# Minibinder design review: a Pseudomonas chalcone isomerase family protein

The starting design is a 73-residue helical minibinder that sits over a protruding loop of its target, a chalcone isomerase family protein from Pseudomonas. All structures and changes in binding described here are predictions, not measurements.

Target sequence: MGTHLEHWSRNLRVVTLVLLLAAPGADADLFDDIPGARSIGAGEFRWFGLTIYEARLWSRHPKPTLDTALALEVTFLRDVSRATLVEMLQDEFRRLGGDKLEEEQLAKWSFEMRRAFGDVRAGQRLIGVYLPGRGCRFYVNDQLSREVLDPDFARAFFSIWLDGRTRFPKLRRALLGD

Starting binder: MTLDEYLKEHGFDPALYSAFGLPPPEPGTPLTREAAKEALDALLEALKDDPDADYEEAEAIAEEVLKAFEEDE

Here is the predicted structure of the unmutated complex.
């Protein structure tokens, strides 16, 4: 057995991912922002034997990067409070930003997140649309919740899943179709 | 390193414990194998009645986390 955490539960992950790849028909709000977007890949955020949410990456480009318009569609399988969501996102901002992330900036970004997100119930869907150089848009259950016209926020936010330094390398690979 | 810090480094984010109806480990709890096992056993117990849980996956994760304490050979 290797030394990677992936080897601890190898029997489980393969079956689930295969069955979820046939999810056509992105939401109309996603297609309004990125006409012609296609599903690039999908994966799960798992925590100690549970799937907390499923995620799917959408883009017009088959190999999207953080210089490419893209959308992340997240469907929760568990209830998650707004406080929990924001705290987890703040932790990732701090980790990826390191010394370069000023507390004033994190406070501004935290304010935007509290405005964009509420408590999430199992079955609810959050969609983030990344528009490089402009910002991003957040949809909650197919309704626009907030547009954040801050390119640095948008890049930092989507880096949580897509930067090579993500804490979630399996999810990143799955989202990118790798 | 304390128990809570160790568990967080192994992916046990404190914010997610509430999804299981459990409190996170007390900050500053000394890191011992027994304390880690108790914390992981509590999570495993919470999963036993969850029809969506993969108990085998959770057991394997717990086993790997505890493996670091078996350096006595």
């Amino acid at each position: 057995m290797g030394t990677h955490l992936e080897h601890w539960s190898r029997n489980l992950r393969v079956v689930t991912l295969v069955l979820l790849l046939a999810a056509p028909g992105a939401d109309a709000d996603l297609f309004d922002d990125i006409p012609g977007a296609r599903s690039i890949g999908a994966g799960e955020f798992r925590w100690f034997g549970l799937t907390i949410y499923e995620a799917r990456l959408w883009s017009r480009h088959p190999k999207p990067t953080l210089d490419t318009a893209l959308a992340l569609e997240v469907t929760f399988l568990r209830d998650v409070s707004r406080a929990t969501l924001v705290e987890m996102l703040q932790d990732e901002f701090r980790r990826l930003g390191g010394d370069k992330l000023e507390e004033e900036q994190l406070a501004k970004w935290s304010f935007e997140m509290r405005r964009a997100f509420g408590d999430v119930r199992a079955g609810q869907r959050l969609i983030g649309v990344y528009l490089p150089g402009r910002g991003c848009r957040f949809y909650v259950n197919d309704q626009l919740s907030r547009e954040v016209l801050d390119p640095d926020f948008a890049r930092a936010f989507f880096s949580i899943w897509l930067d090579g330094r993500t804490r979630f390398p399996k999810l990143r690979r799955a989202l990118l179709g790798d | 390193m304390t128990l809570d810090e160790y568990l967080k480094e192994h992916g046990f984010d404190p914010a997610l414990y509430s999804a299981f109806g459990l409190p996170p480990p007390e900050p500053g709890t000394p890191l011992t194998r027994e304390a880690a096992k108790e914390a992981l056993d509590a999570l495993l117990e919470a999963l036993k009645d969850d029809p969506d849980a993969d108990y085998e996956e959770a057991e394997a994760i717990a086993e790997e986390v505890l493996k670091a304490f078996e350096e006595d050979e």

The target presents Trp47 at the end of a strand and Phe48 in the adjoining loop. Binder Phe12, Leu16, Tyr17, Phe20 and Leu43 gather around the tryptophan, while helices 3 and 4 enclose the phenylalanine. Around them, binder Lys8, Asp13, Asp50 and Glu57 form salt bridges with target Asp91, Arg167, Arg78 and Arg46, respectively.

Each variant edits the parent sequence, meaning the best binder so far, and is compared with it.

## Asp13→Glu, Leu47→Gln, Ala58→Phe

With these edits, predicted binding weakens sharply. The variant has no reliable placement on the target. In the parent, binder Asp13 pairs with target Arg167, and Leu47 and Ala58 lie against target Phe48. Lost hydrophobic packing or crowding could be responsible, but the edits are not separated.

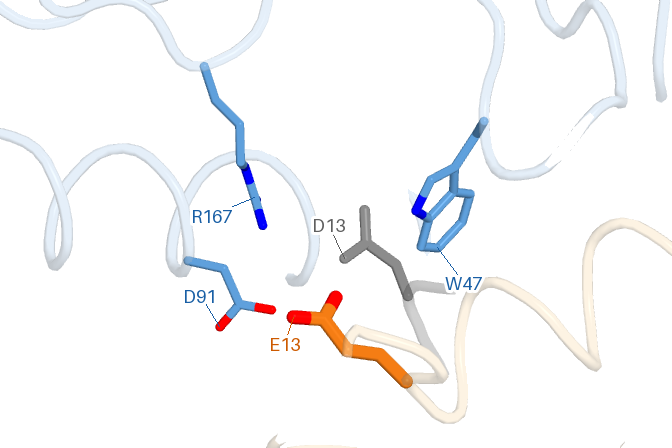
Asp13→Glu near target Trp47, Asp91 and Arg167, with the old side chain gray, the new one orange and target residues blue. These views use one predicted model apiece and draw its polar contacts as dashes; only those that persist from model to model count as bonds in the text.

## Gly11→Ile, Asp13→Tyr, Glu57→Leu

This combination is a large predicted regression from the parent sequence. No dependable pose emerges. The edits remove the charges that pair with target Arg167 and Arg46, and replace a flexible loop glycine whose backbone hydrogen-bonds to target Trp47. Any of these might contribute.

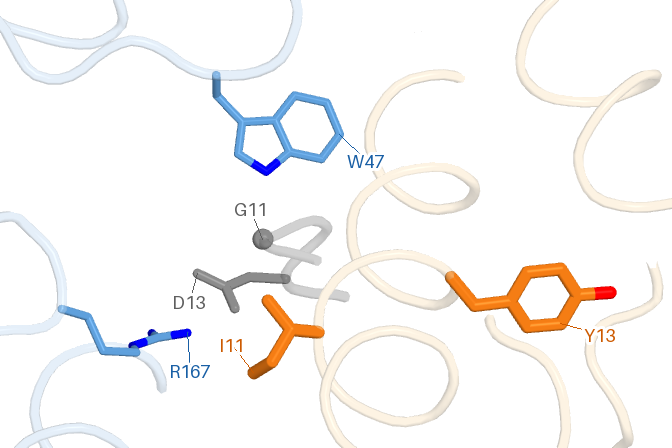
Gly11→Ile and Asp13→Tyr near target Trp47 and Arg167, with the variant laid onto the earlier pose.

## Ala15→Met, Leu43→Glu, Ile61→Phe

These edits are expected to lower affinity greatly. The pose is too uncertain to read. Binder Ala15 originally meets target Thr84 and Glu87, Leu43 touches both target aromatics, and Ile61 touches target Phe48. Burying a charge at 43 or adding bulk elsewhere may disrupt the fit.

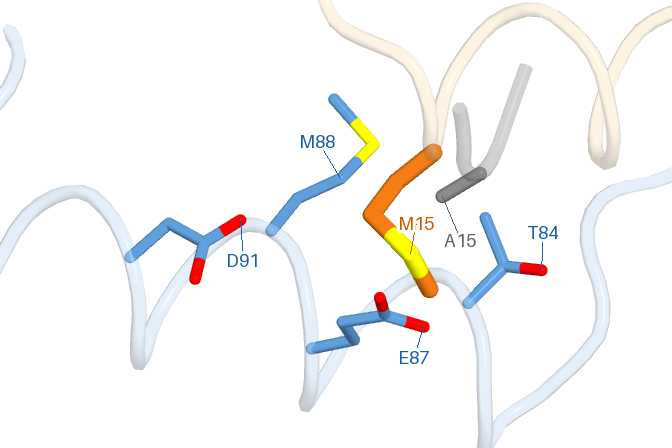
Ala15→Met near target Thr84, Glu87, Met88 and Asp91, with the variant laid onto the earlier pose.

## Ala60→Trp

The Ala60→Trp variant is predicted to bind on par with the parent sequence, which stays. Neither side chain at this helix 4 position makes lasting contact with the target, so the added ring apparently has little to contribute.

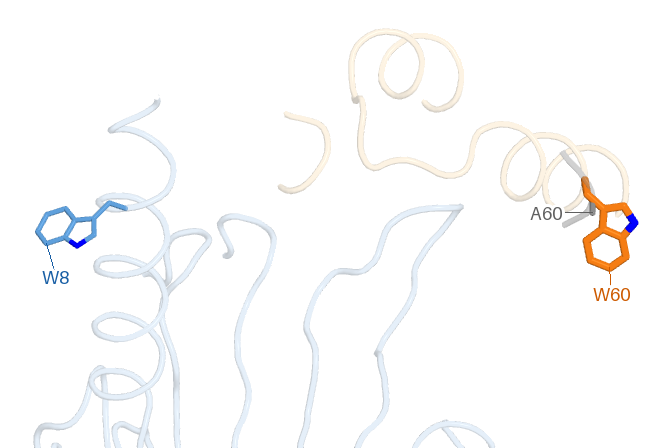
Ala60→Trp, shown with target Trp8.

## Leu43→Phe, Leu47→Val, Glu64→Tyr

Relative to the parent sequence, this variant is expected to bind much worse. It yields no trustworthy pose. Both helix 3 leucines pack against target Phe48 in the parent, whereas binder Glu64 has no regular partner. Reshaping the pocket is a plausible but unisolated cause.

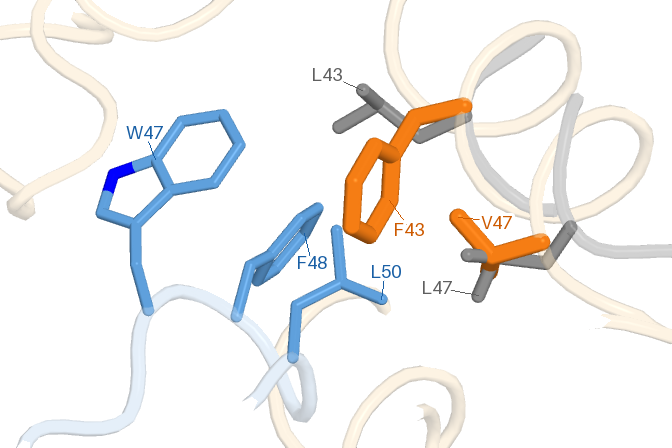
Leu43→Phe and Leu47→Val near target Trp47, Phe48 and Leu50.

## Ala19→Glu

The Ala19→Glu variant is a keeper, predicted to bind better, and becomes the parent sequence. Alanine at this helix 2 position has no persistent contact. Glutamate reaches target Val80 and Thr84 and hydrogen-bonds to the Ser81 backbone and the Ser81 and Thr84 side chains.

These target residues lie where a loop enters a helix. Backbone amides and hydroxyls at such a site suit a carboxylate, which likely explains the gain. Binder Ala53 also picks up target Leu50.

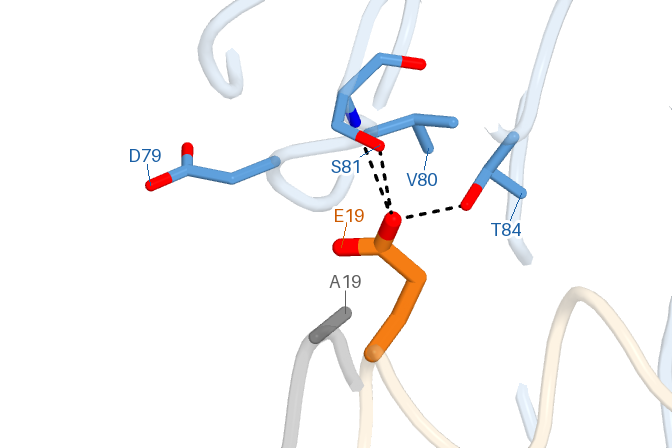
Ala19→Glu near target Asp79, Val80, Ser81 and Thr84.

## Ala15→Val

With Ala15→Val, predicted binding improves, and the edit is carried forward. Valine meets the same target residues as alanine, Thr84 and Glu87, perhaps filling the space more fully. Elsewhere, binder Phe12 gains contact with target Trp47 while Tyr17 loses it, and binder Asp52 loses a salt bridge to target Arg78. The contacts give no clear explanation.

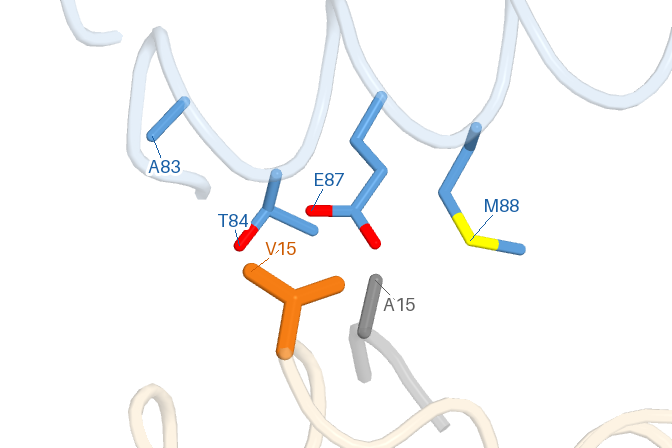
Ala15→Val near target Ala83, Thr84, Glu87 and Met88.

## Phe20→Trp, Asp54→Lys, Ile61→Glu

This set marks a steep predicted decline from the parent sequence. Binder Trp20 keeps target Trp47 and Leu50, adds Ile52 and Arg78, and hydrogen-bonds to the Asp79 backbone. Binder Glu61 stays against target Phe48 and bonds to its backbone. However, binder Lys54 brings a positive charge close to target Arg46, and that repulsion may be part of the cost.

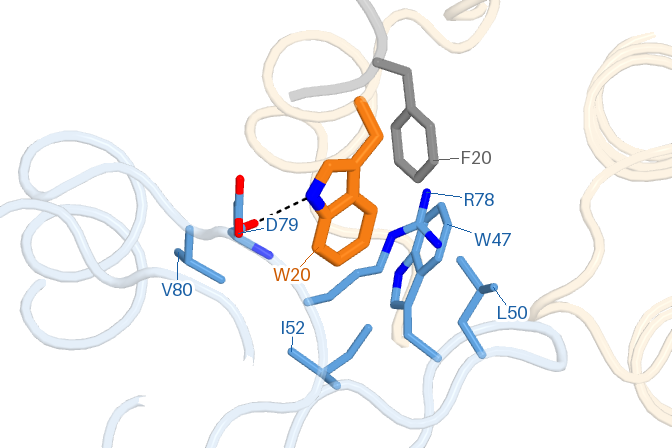
Phe20→Trp near target Trp47, Leu50, Ile52, Arg78, Asp79 and Val80.

## Glu19→Met, Leu47→Ile, Ala62→Arg

These edits are expected to lower affinity. Binder Met19 trades the hydrogen bonds at target Ser81 and Thr84 for packing on target Ile52. Binder Ile47 keeps target Phe48 but loses Leu50, and binder Arg62 only grazes Phe48. Losing the glutamate's bonds fits the decline, though all three edits give something up.

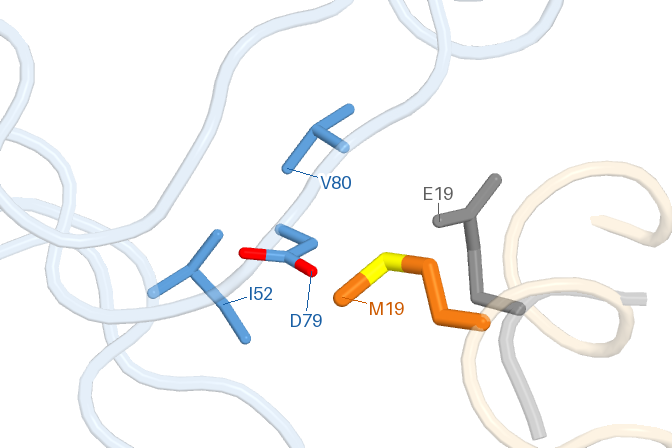
Glu19→Met near target Ile52, Asp79 and Val80, with the old binder laid onto the new pose.

## Ala53→Leu

The Ala53→Leu variant shows weaker predicted binding than the parent sequence. This loop position keeps target Leu50 and adds Gly49, and binder Asp52 regains its salt bridge with target Arg78. The added contacts do not account for the loss; the loop may simply accommodate a small residue better.

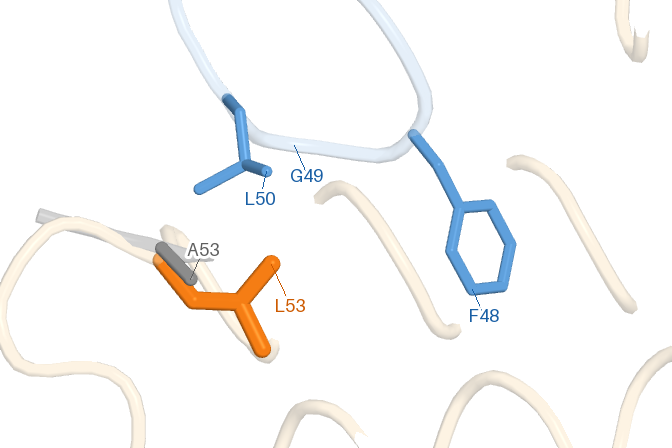
Ala53→Leu near target Phe48, Gly49 and Leu50.

## Leu44→Asn

Relative to the parent sequence, Leu44→Asn is predicted to bind far worse. Asparagine still touches target Phe48, but a polar amide is a poor substitute for leucine beside that ring and may destabilize helix 3. Farther away, binder Phe12 loses target Trp47 and binder Glu19 loses its bond to the target Ser81 backbone.

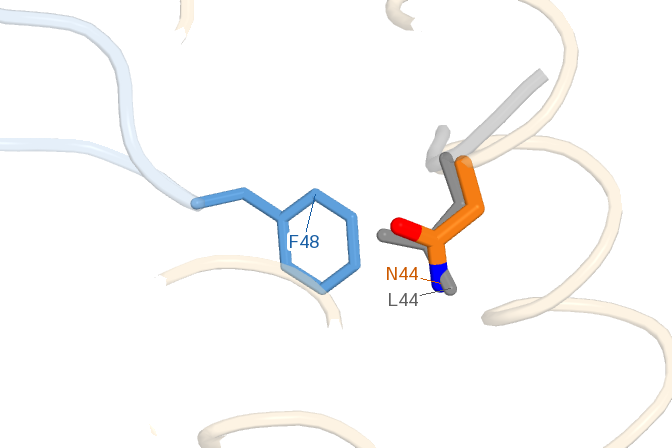
Leu44→Asn beside target Phe48, with the old binder laid onto the new pose.

## Asp52→Ala, Asp54→Glu, Ile61→Gln

This variant is dropped, with much weaker predicted binding. Binder position 52 remains at the fringe of the interface, and Gln61 still meets target Phe48. Binder Glu54 keeps the backbone hydrogen bond with target Gly49, loses packing there and adds a salt bridge to target Arg46. So large a loss is not evident from these contacts.

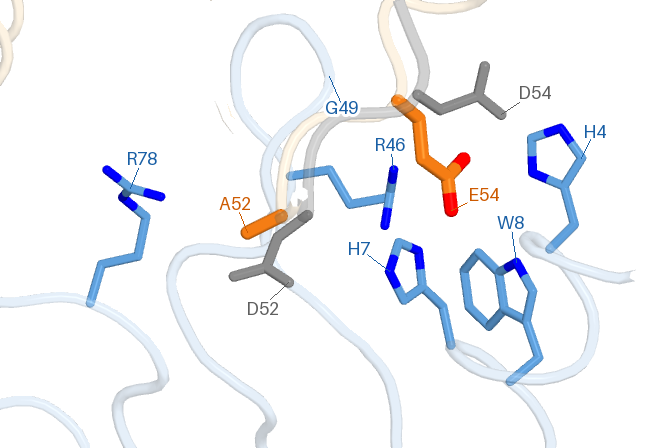
Asp54→Glu and Asp52→Ala with target His4, His7, Trp8, Arg46, Gly49 and Arg78, the old binder laid onto the new pose.

## Phe20→Trp

With Phe20→Trp alone, predicted binding weakens. The larger ring keeps target Trp47, gives up Leu50 for Ile52 and hydrogen-bonds to the Asp79 backbone. Phenylalanine apparently fits better despite that new bond. The decline is milder than when Asp54→Lys and Ile61→Glu accompany the edit, suggesting that this pair carries a further cost.

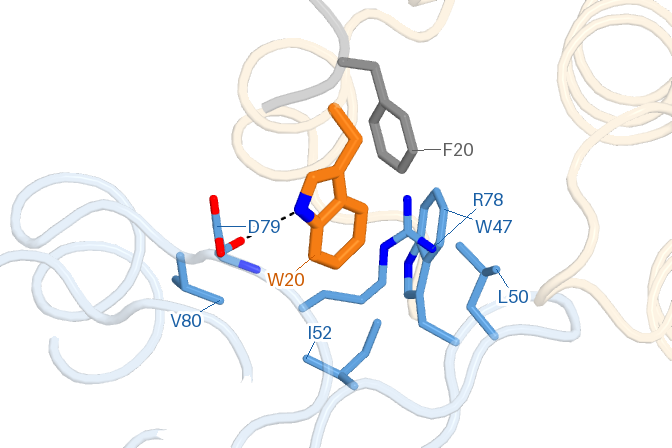
Phe20→Trp near target Trp47, Leu50, Ile52, Arg78, Asp79 and Val80.

## Leu16→His

Leu16→His is a major predicted regression from the parent sequence. Histidine still contacts target Trp47, but the binder shifts on the target. A flat, polar ring probably cannot reproduce leucine's hydrophobic fit at this central helix 2 position.

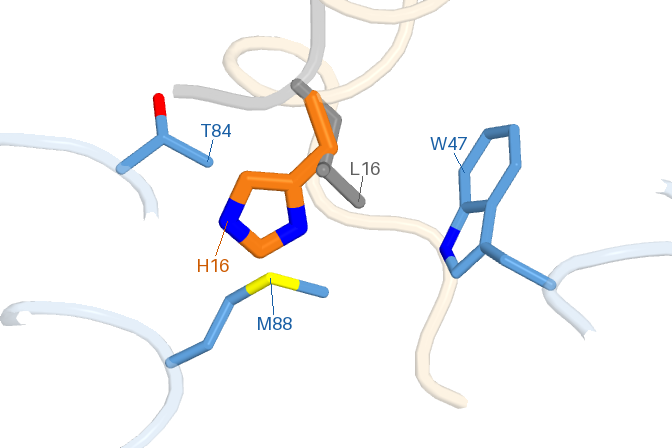
Leu16→His near target Trp47, Thr84 and Met88.

## Phe12→Tyr, Val15→Arg, Ile61→Asp

These edits are expected to raise affinity, and all three enter the parent sequence. Binder Arg15 gives up target Thr84, packs along Glu87 and Met88, and forms salt bridges with Glu87 and Asp91. Binder Tyr12 retains both target aromatics, and Asp61 stays against target Phe48, although binder Leu44 and Ala62 lose that ring. The backbone hydrogen bond to target Trp47 passes from binder Gly11 to Asp13.

Matching the acidic target helix with arginine is an attractive explanation, but no variant isolates it. Position 61 evidently can hold a charge in this context.

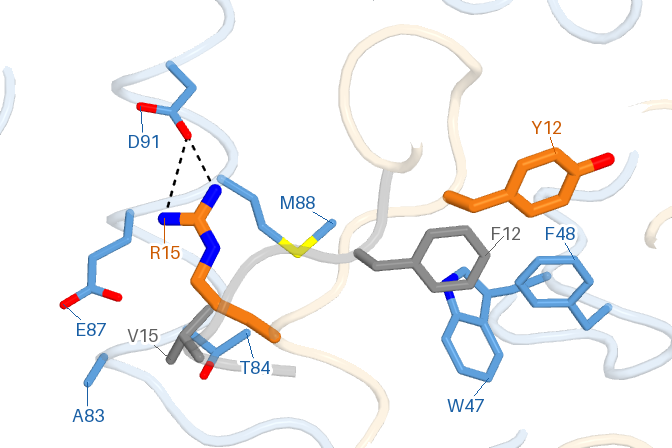
Val15→Arg and Phe12→Tyr near target Trp47, Phe48, Ala83, Thr84, Glu87, Met88 and Asp91.

## Leu43→Thr

The Leu43→Thr variant is expected to match the parent sequence in binding, and leucine stays. The shorter threonine keeps target Phe48 and loses Trp47. Other binder residues may cover the tryptophan well enough to make this contact dispensable.

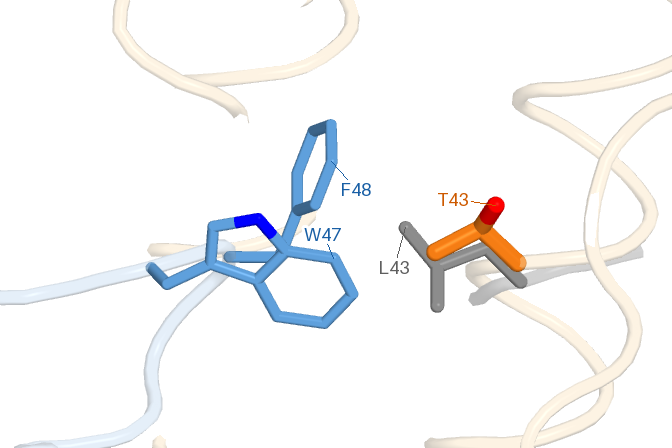
Leu43→Thr near target Trp47 and Phe48.

## Tyr17→Arg, Glu19→Ala, Leu22→Ile

Relative to the parent sequence, this variant is predicted to bind much worse. Binder Ala19 loses the hydrogen bonds to target Ser81 and Thr84 and merely brushes Asp79. Binder Arg17 remains on target Trp47, while Ile22 loses leucine's contact with it. Reversing the earlier gain at 19 likely contributes, though its share is unknown.

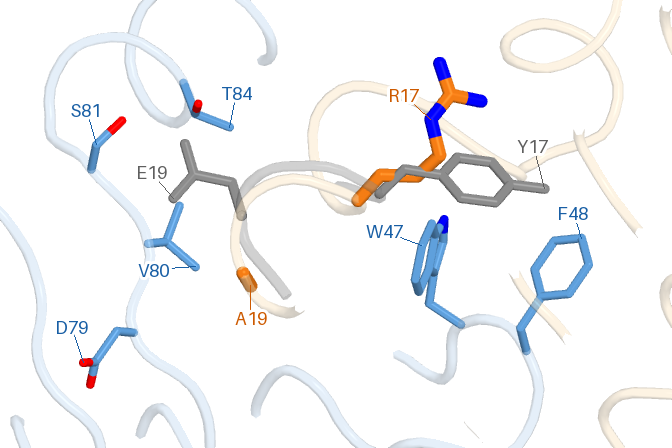
Glu19→Ala and Tyr17→Arg near target Trp47, Phe48, Asp79, Val80, Ser81 and Thr84.

## The resulting design and what the target wants

The best design carries Phe12→Tyr, Ala15→Arg, Ala19→Glu and Ile61→Asp. It is predicted to bind far better than the start, with a confidently modelled interface.

Final binder: MTLDEYLKEHGYDPRLYSEFGLPPPEPGTPLTREAAKEALDALLEALKDDPDADYEEAEADAEEVLKAFEEDE

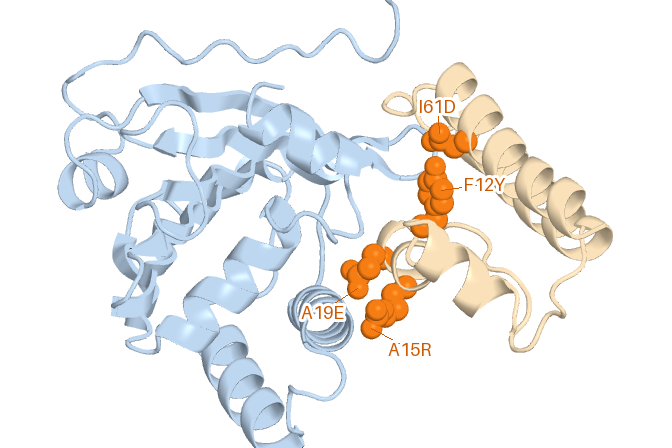
The final complex, with the target pale blue, the binder pale orange and side chains that differ from the start as orange spheres.

The predictions favor a largely hydrophobic enclosure for target Trp47 and Phe48. Binder Tyr12 spans both rings; Leu16, Tyr17, Phe20 and Leu22 cover the tryptophan; and Leu40, Leu43, Leu47 and Ala58 surround the phenylalanine. Single edits support keeping leucine at 16 and 44, phenylalanine at 20 and alanine at 53. Position 43 tolerates threonine, and tryptophan at 60 adds nothing.

At the rim, the predictions favor glutamate at binder position 19, hydrogen-bonding to target Ser81 and Thr84. At binder position 15, valine beats alanine, and arginine facing target Glu87 and Asp91 belongs to the best combination. That design also retains binder Lys8, Asp50 and Glu57 opposite target Asp91, Arg78 and Arg46.

The modelled results argue against polar replacements at 16 and 44, extra bulk at 20 and 53 and, less certainly, positive charge near target Arg46. Added contacts are not sufficient grounds for an edit, since several variants gain them and still lose predicted affinity.